A nanobody against ClpC from Dictyoglomus

The chemical problem at this site was a mixed surface, with oily and aromatic side chains lying among acids, amides and a lysine. A binder had to cover the greasy parts while leaving the polar groups with partners or with water. The target was the putative ATP-binding subunit ClpC of the Dictyoglomus Clp protease, possibly just one domain of it. All the structures and effects here came from prediction rather than measurement, and real binding may differ.

The target sequence: MKTLKFRSESIISSAEELVLSFSSPSMDAEHLLLSIINDKNNGACKILKKIGIDLGRIKAELERELKAQKTNQYDLSPISQKVFKILDYAQSFAKEMGKEIIDAEHLLLGILKESTSFASKLLLDNGVSIEKVLKEIKS

The starting nanobody: QVQLVESGGGLVQAEGSLRLSCLVSGDIGAFHVLGWYRQAPGKQREFVARILLFDRLDYADSVRGRFTISKDNSKKTLYLQMGSLQPEDTAVYYCRLMSTRDYWGQGTQVTVSS

Structure prediction before any mutation:
């Protein structure tokens, strides 16, 4: 079983804290994206600002969605299947770029690639695409 | 083609100890969460203990301090060491692998007599 390395492990652990604070049934893409935005000092936030995204507005919309997503489901999975797909995509993006460590910008790309979450749709609706993010990484 | 096979269940007296094993076979991927759940007769299945990403451990309040979850990657086995067992711990215990797909074992019966 391989041990996975994240430079942004604090982003994942902060997402776990957000699950608790919002009383969410499990960690989802919205918690990952909100955690990235709250961390501020990472490559994903830098890229989003360069694209012209209002991070404050995105944060507010994520928080509104999470407050609305309460559930009384018992013994739910701690991590949604979408998040596992996002992590797999993020690893693939990191590998394609010659990186052995997954950083916040790879998580952002993973969210966009998964494409079905509220977080991914929010980003797309605000003009963030995989192509734009990749362009900013290469510049 | 992931398979989970639990073993180690049985009958034990109150205050006793028991160790459950779950043999994991197949390609389980880089990102996964392994855990134990249980279901007592007439009750809903409930969370017991799990190993999260980055090997962080998480326990239900009802078992914290009495149960210990662990894994041995070389043996592809998940363990649950159960101590200070009480009749309320009587249940079928299930091994679960959470990833892009969700897998459950067949369960193993644990019965704690008073």
């Amino acid at each position: 079983m391989k041990t996975l390395k994240f430079r942004s492990e604090s982003i994942i652990s902060s997402a776990e804290e957000l699950v608790l604070s919002f009383s969410s049934p499990s960690m989802d893409a919205e918690h990952l994206l909100l955690s990235i935005i709250n961390d501020k000092n990472n490559g994903a936030c830098k890229i989003l600002k360069k694209i012209g995204i209002d991070l404050g507005r995105i944060k507010a919309e994520l928080e509104r969605e999470l407050k609305a997503q309460k559930t009384n489901q018992y013994d739910l999975s701690p991590i949604s299947q979408k998040v596992f797909k996002i992590l797999d995509y993020a690893q693939s993006f990191a590998k394609e770029m010659g990186k052995e460590i997954i950083d916040a910008e790879h998580l952002l790309l993973g969210i966009l690639k998964e494409s079905t979450s509220f977080a991914s749709k929010l980003l797309l609706d605000n003009g963030v695409s995989i192509e734009k993010v990749l362009k900013e990484i290469k510049s | 083609q992931v398979q989970l096979v639990e073993s180690g269940g049985g009958l034990v007296q109150a205050e006793g100890s028991l160790r459950l094993s779950c043999l994991v076979s197949g390609d389980i991927g880089a990102f996964h969460v392994l855990g134990w759940y249980r279901q007592a007769p007439g009750k809903q299945r409930e969370f017991v203990a799990r190993i999260l990403l980055f090997d962080r451990l998480d326990y239900a309040d009802s078992v914290r301090g009495r149960f210990t979850i662990s894994k041995d990657n070389s043996k592809k086995t998940l363990y649950l060491q159960m101590g200070s067992l009480q009749p309320e711990d009587t249940a079928v215990y299930y091994c679960r692998l959470m990833s892009t797909r969700d897998y459950w074992g067949q369960g193993t019966q644990v019965t704690v007599s008073s």

Numbering ran sequentially along each chain, with no antibody scheme. Every swap was in the nanobody, and each variant was compared with the current lead, at first the starting design.

We begin with two swaps together, F to L at position 31 in CDR1 and S to A at position 99 in CDR3. The phenylalanine lay against the target's L4, F6, L87, D88 and Q91, while the serine only grazed its Q81 and F84. In the model, this variant seemed a much weaker binder. Leucine kept those neighbors except Q91, and alanine stayed at the margin. Losing the broad ring may have mattered, but the two effects could not be separated.

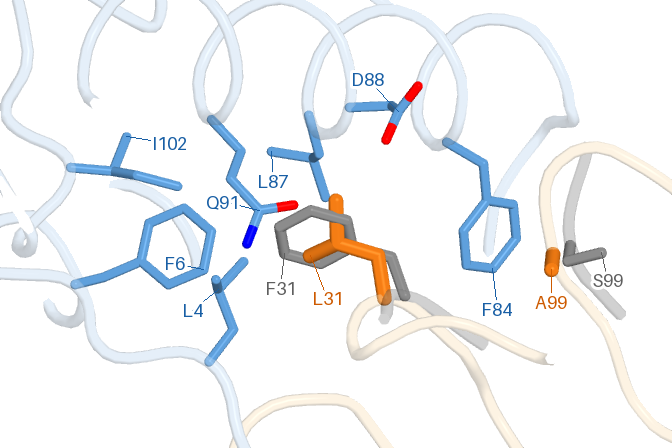
Positions 31 and 99 near the target's F6, F84 and L87, with old side chains gray, new ones orange and target residues blue. Each close-up shows one of several predicted models, with close polar atoms joined by dashes; some don't hold up in repeat predictions, and the text doesn't count them.

Next came F to P at position 31, replacing the same ring. The predicted outcome was a loss. Proline reached only the target's L4, F84 and L87, and new hydrogen bonds from CDR3 did not compensate. Its small ring probably could not span the patch that phenylalanine covered.

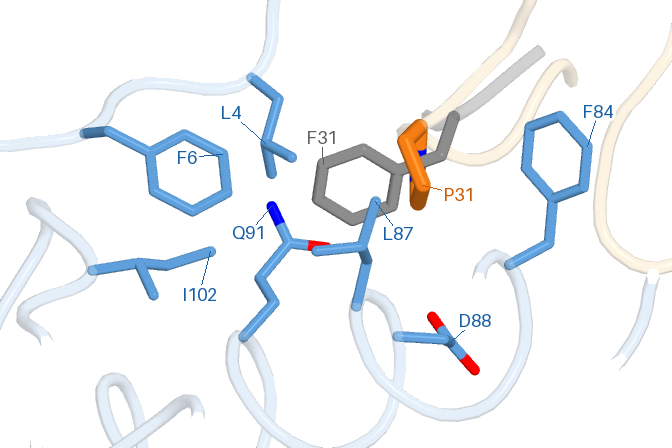
F to P at position 31, near the target's L4, F84 and L87.

Then S to V at position 99 changed the serine that skimmed the target's Q81 and F84. Computed binding dropped sharply. Valine hardly touched them either, so the contacts offered no explanation. Perhaps the loop depended on serine for its shape.

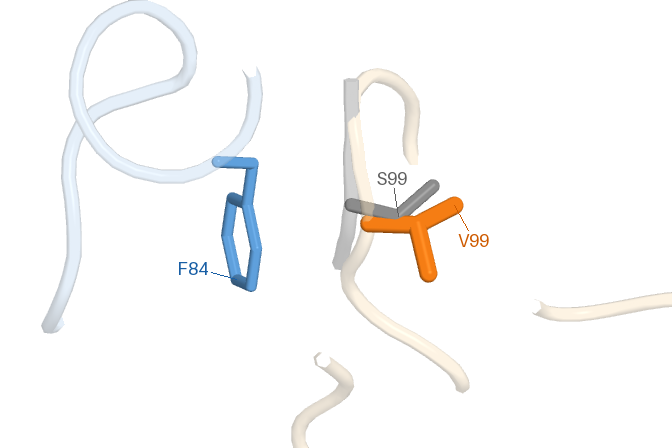
S to V at position 99, beside the target's F84.

In CDR2, L to Y at position 53 replaced a leucine resting on the target's I79. The model expected greatly diminished binding. Tyrosine added contacts with the target's I12 and E16, hydrogen bonding to the latter, but the binder's F31 lost F6, D88 and Q91 while gaining F84. The larger ring apparently made its contacts at the expense of the neighboring loop.

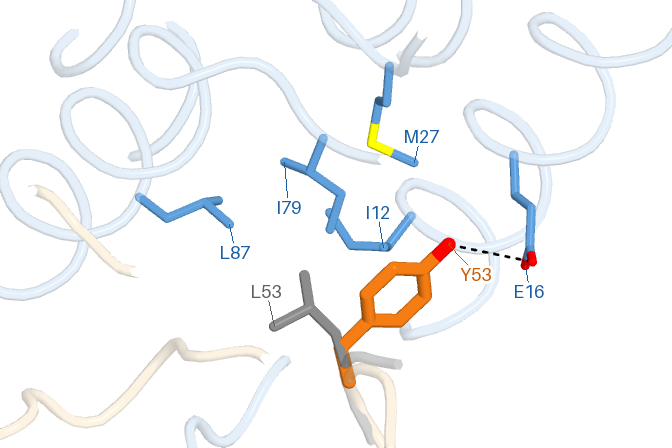
L to Y at position 53, among the target's I12, E16 and I79.

Back in CDR3, T to I at position 100 altered a threonine lying against the target's F84 and K85. The predicted change in binding was a decrease. Isoleucine touched the same pair, so the extra carbon bought no new partner. A small, partly polar residue may have suited this spot beside a charged lysine better.

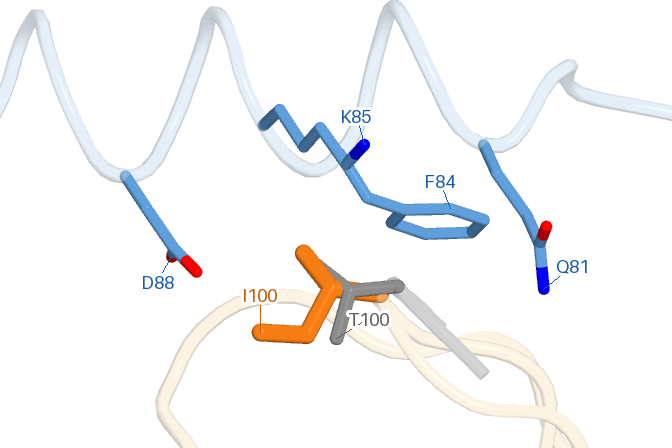
T to I at position 100, near the target's F84 and K85.

With L to V at position 52, the swap fell on a CDR2 leucine that leaned on the target's P78. The modelled variant seemed no different as a binder, and the lead stayed. Valine just brushed P78 and E16, suggesting that close packing here contributed little.

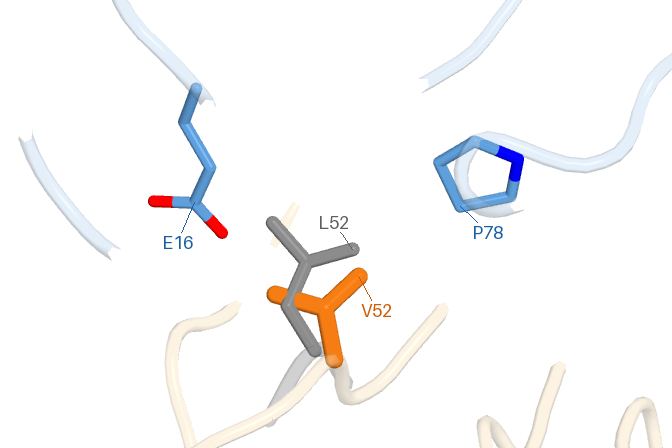
L to V at position 52, with the target's E16 and P78.

Nearby, F to V at position 54 removed a ring that met the target's F6, E9 and I12. The computed outcome was essentially no change, so phenylalanine remained. Valine lost F6, but the binder's L52 picked up E16 and its L53 picked up I12 and L87. Those neighbors may have made up the difference.

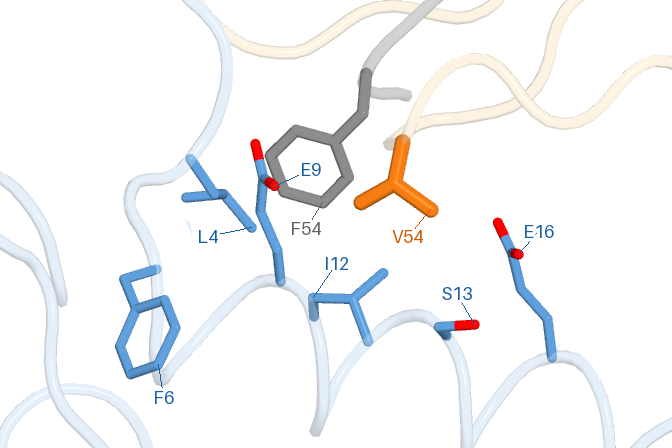
F to V at position 54, facing the target's F6, E9 and I12.

In CDR3, M to L at position 98 exchanged a methionine touching the target's S77, P78 and F84. Predicted binding rose, and this variant became the current lead. Leucine kept S77 and F84, while new hydrogen bonds joined the binder's R96 to the target's S77 and, through backbone, the binder's T100 to Q81. A less flexible hydrophobic side chain may have helped the loop settle.

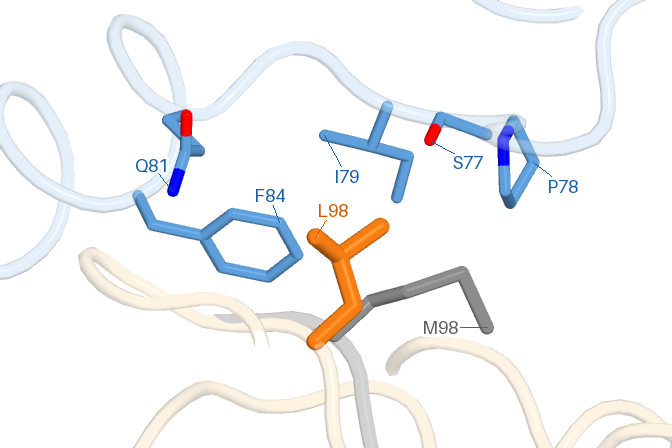
M to L at position 98, near the target's S77, P78 and F84.

On that lead, L to R at position 98 replaced the new leucine against the target's S77 and F84. The model expected far poorer binding. Arginine hydrogen bonded to S77 and the backbone of I79 and still met F84, but the binder's R96 lost its bond to S77. Those bonds probably could not repay the cost of drawing a charge out of water.

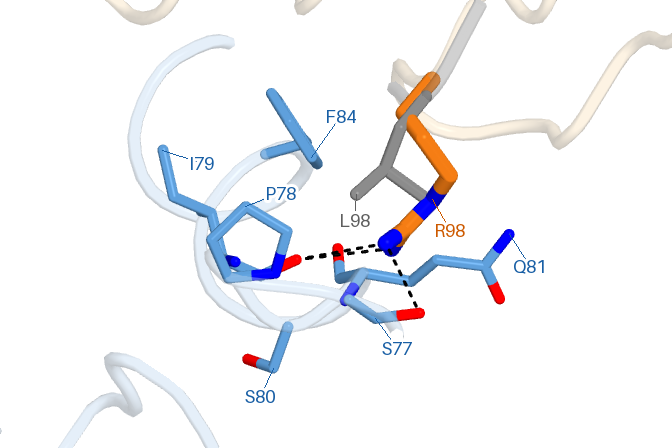
L to R at position 98, with the target's S77, I79 and F84.

In CDR1, A to V at position 30 enlarged an alanine that scarcely reached the target's Q91. The prediction registered no real change, and the swap was not kept. Valine leaned on the target's K2, a contact presumably too peripheral to matter.

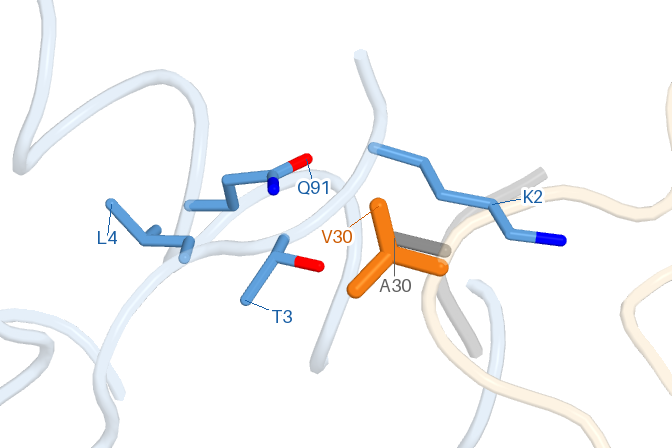
A to V at position 30, near the target's K2 and Q91.

Another variant paired T to I at position 100 with D to V at position 102, both in CDR3. The threonine touched the target's F84 and K85 and had a backbone hydrogen bond with Q81, which the aspartate grazed. As modelled, this was a far weaker binder. The nanobody shifted, with isoleucine keeping only F84 and valine meeting P78, while the binder's F31 lost the target's D88, Q91 and I102. Two added greasy groups may have favored a poorer seating, though the swap at 102 was never tested alone.

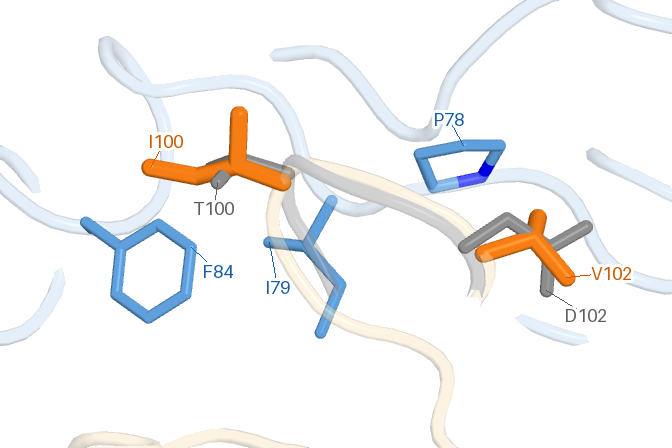
The swaps at positions 100 and 102 near the target's P78 and F84, with the old binder laid onto the new pose.

Then G to P at position 29 in CDR1 came with R to K at position 56 in CDR2. The glycine had no stable target contact, whereas the arginine packed against and hydrogen bonded to the target's S13 and formed a salt bridge with E16. The predicted outcome was an improvement, and both swaps entered the current lead. Lysine kept only the salt bridge, and proline made no lasting contact. Proline may have stiffened CDR1, but neither swap could be credited alone.

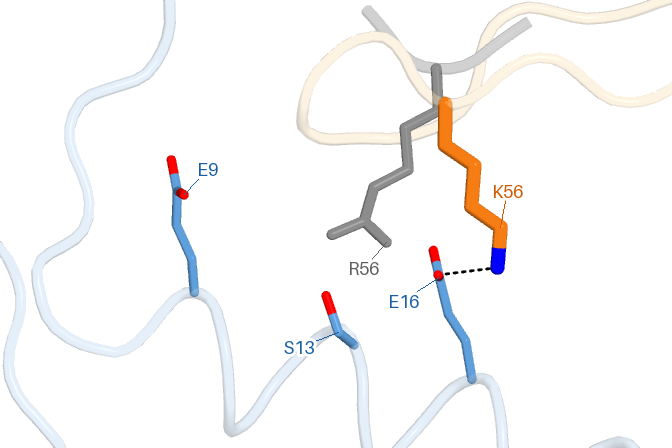
R to K at position 56, near the target's S13 and E16.

With S to R at position 99, we return to the serine at the fringe of the target's Q81 and F84. Predicted binding fell steeply. The model found no reliable placement, so there were no new contacts to read. As with valine, the loop may not have accommodated anything bulkier than serine.

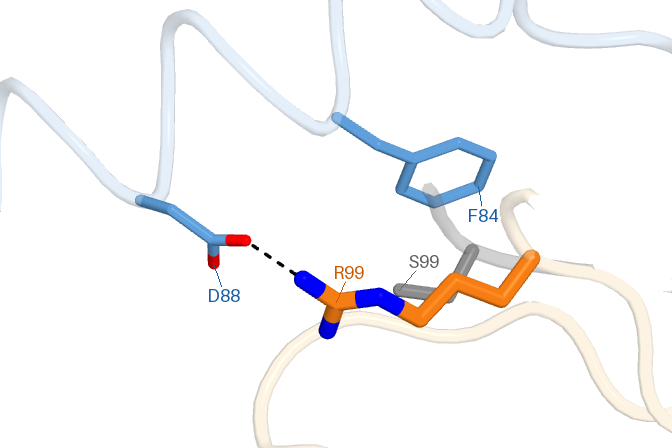
S to R at position 99, with the target's F84 and D88.

In CDR2, L to D at position 53 replaced the leucine on the target's I79. The model expected severely diminished binding, and it could not dock this variant with confidence. A carboxylate was probably a poor match for that oily neighbor, and together with tyrosine it pointed to a need for modest size and nonpolar character.

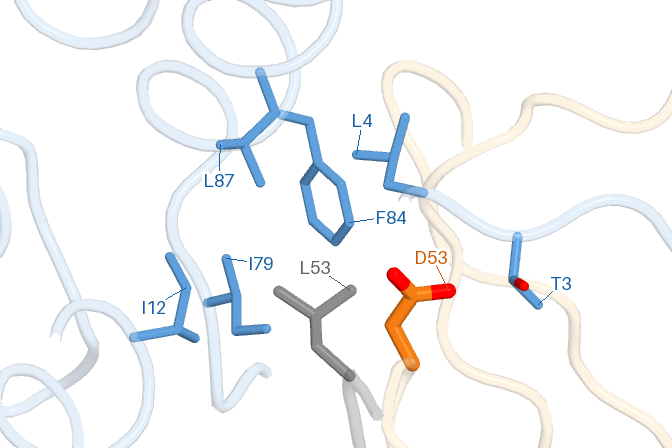
L to D at position 53, near the target's I12, I79 and L87.

At the base of CDR3, R to S at position 96 replaced the arginine that hydrogen bonded to the target's S77. The computed change in binding was an increase, making this the current lead. Serine held no steady contact, and the binder's L98 lost the target's F84. However, the binder's F31 gained F84, its V33 gained P78 and its W104 gained L76. Removing a long, charged side chain probably let the surfaces close together.

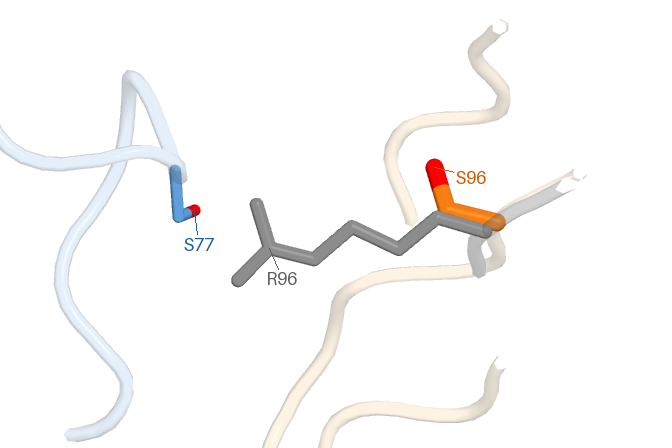
R to S at position 96, beside the target's S77.

Then T to L at position 100 revisited the threonine on the target's F84 and K85. In the model, this seemed a weaker binder. Leucine kept both contacts and added a backbone hydrogen bond with Q81, so the contacts did not explain the loss. Like isoleucine, it may have been too large or too oily here.

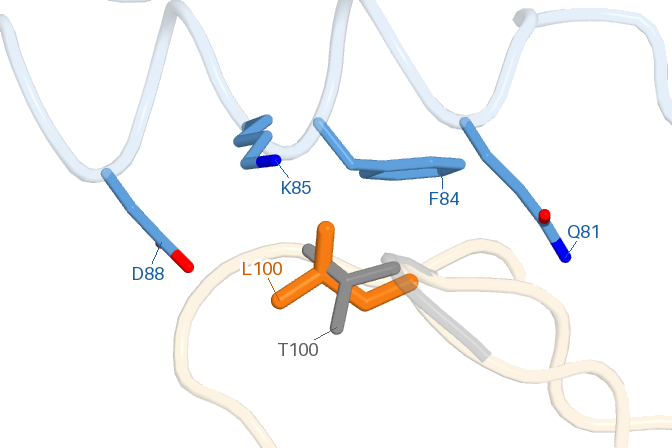
T to L at position 100, near the target's Q81, F84 and K85.

In CDR2, F to K at position 54 replaced the ring against the target's F6, E9 and I12. The predicted outcome was a loss. Lysine kept all three neighbors and hydrogen bonded to S13 and the backbone of E9. Since valine had been tolerated, the likely trouble was a charge beside hydrophobic residues.

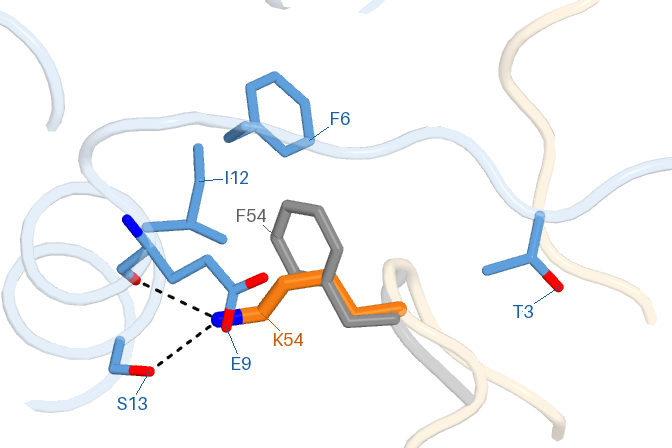
F to K at position 54, among the target's F6, E9, I12 and S13.

The best design overall carried four swaps: G to P at position 29, R to K at 56, R to S at 96 and M to L at 98. It was predicted to bind far better than the start, with a confidently modelled interface.

Its sequence: QVQLVESGGGLVQAEGSLRLSCLVSGDIPAFHVLGWYRQAPGKQREFVARILLFDKLDYADSVRGRFTISKDNSKKTLYLQMGSLQPEDTAVYYCSLLSTRDYWGQGTQVTVSS

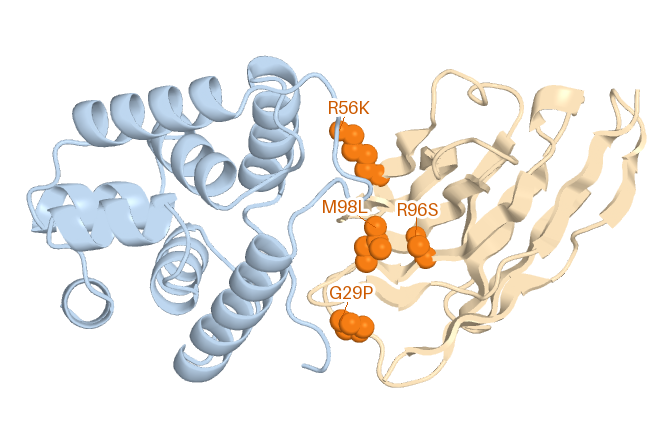
The final complex, with the target pale blue, the binder pale orange and the changed side chains as orange spheres.

So what did this target want? The predictions favored a broad aromatic ring at binder position 31, covering the target's F6, F84 and L87 and reaching D88, Q91 and I102. They favored leucine at 53 against I79, a hydrophobic residue at 54 against I12, leucine at 98 against S77, and threonine at 100 on F84 and K85. A positive charge at 56 paired with E16, and a small residue at 96 seemed to let the binder's V33 and W104 reach the target's P78 and L76. Serine was best left at 99, while 30 and 52 tolerated valine.

The predictions argued against charges at 53, 54 and 98, extra bulk at 53 and 99, and larger greasy residues at 100. New hydrogen bonds often accompanied poorer predicted binding, so the fit of the whole surface appeared to matter more than any one added bond.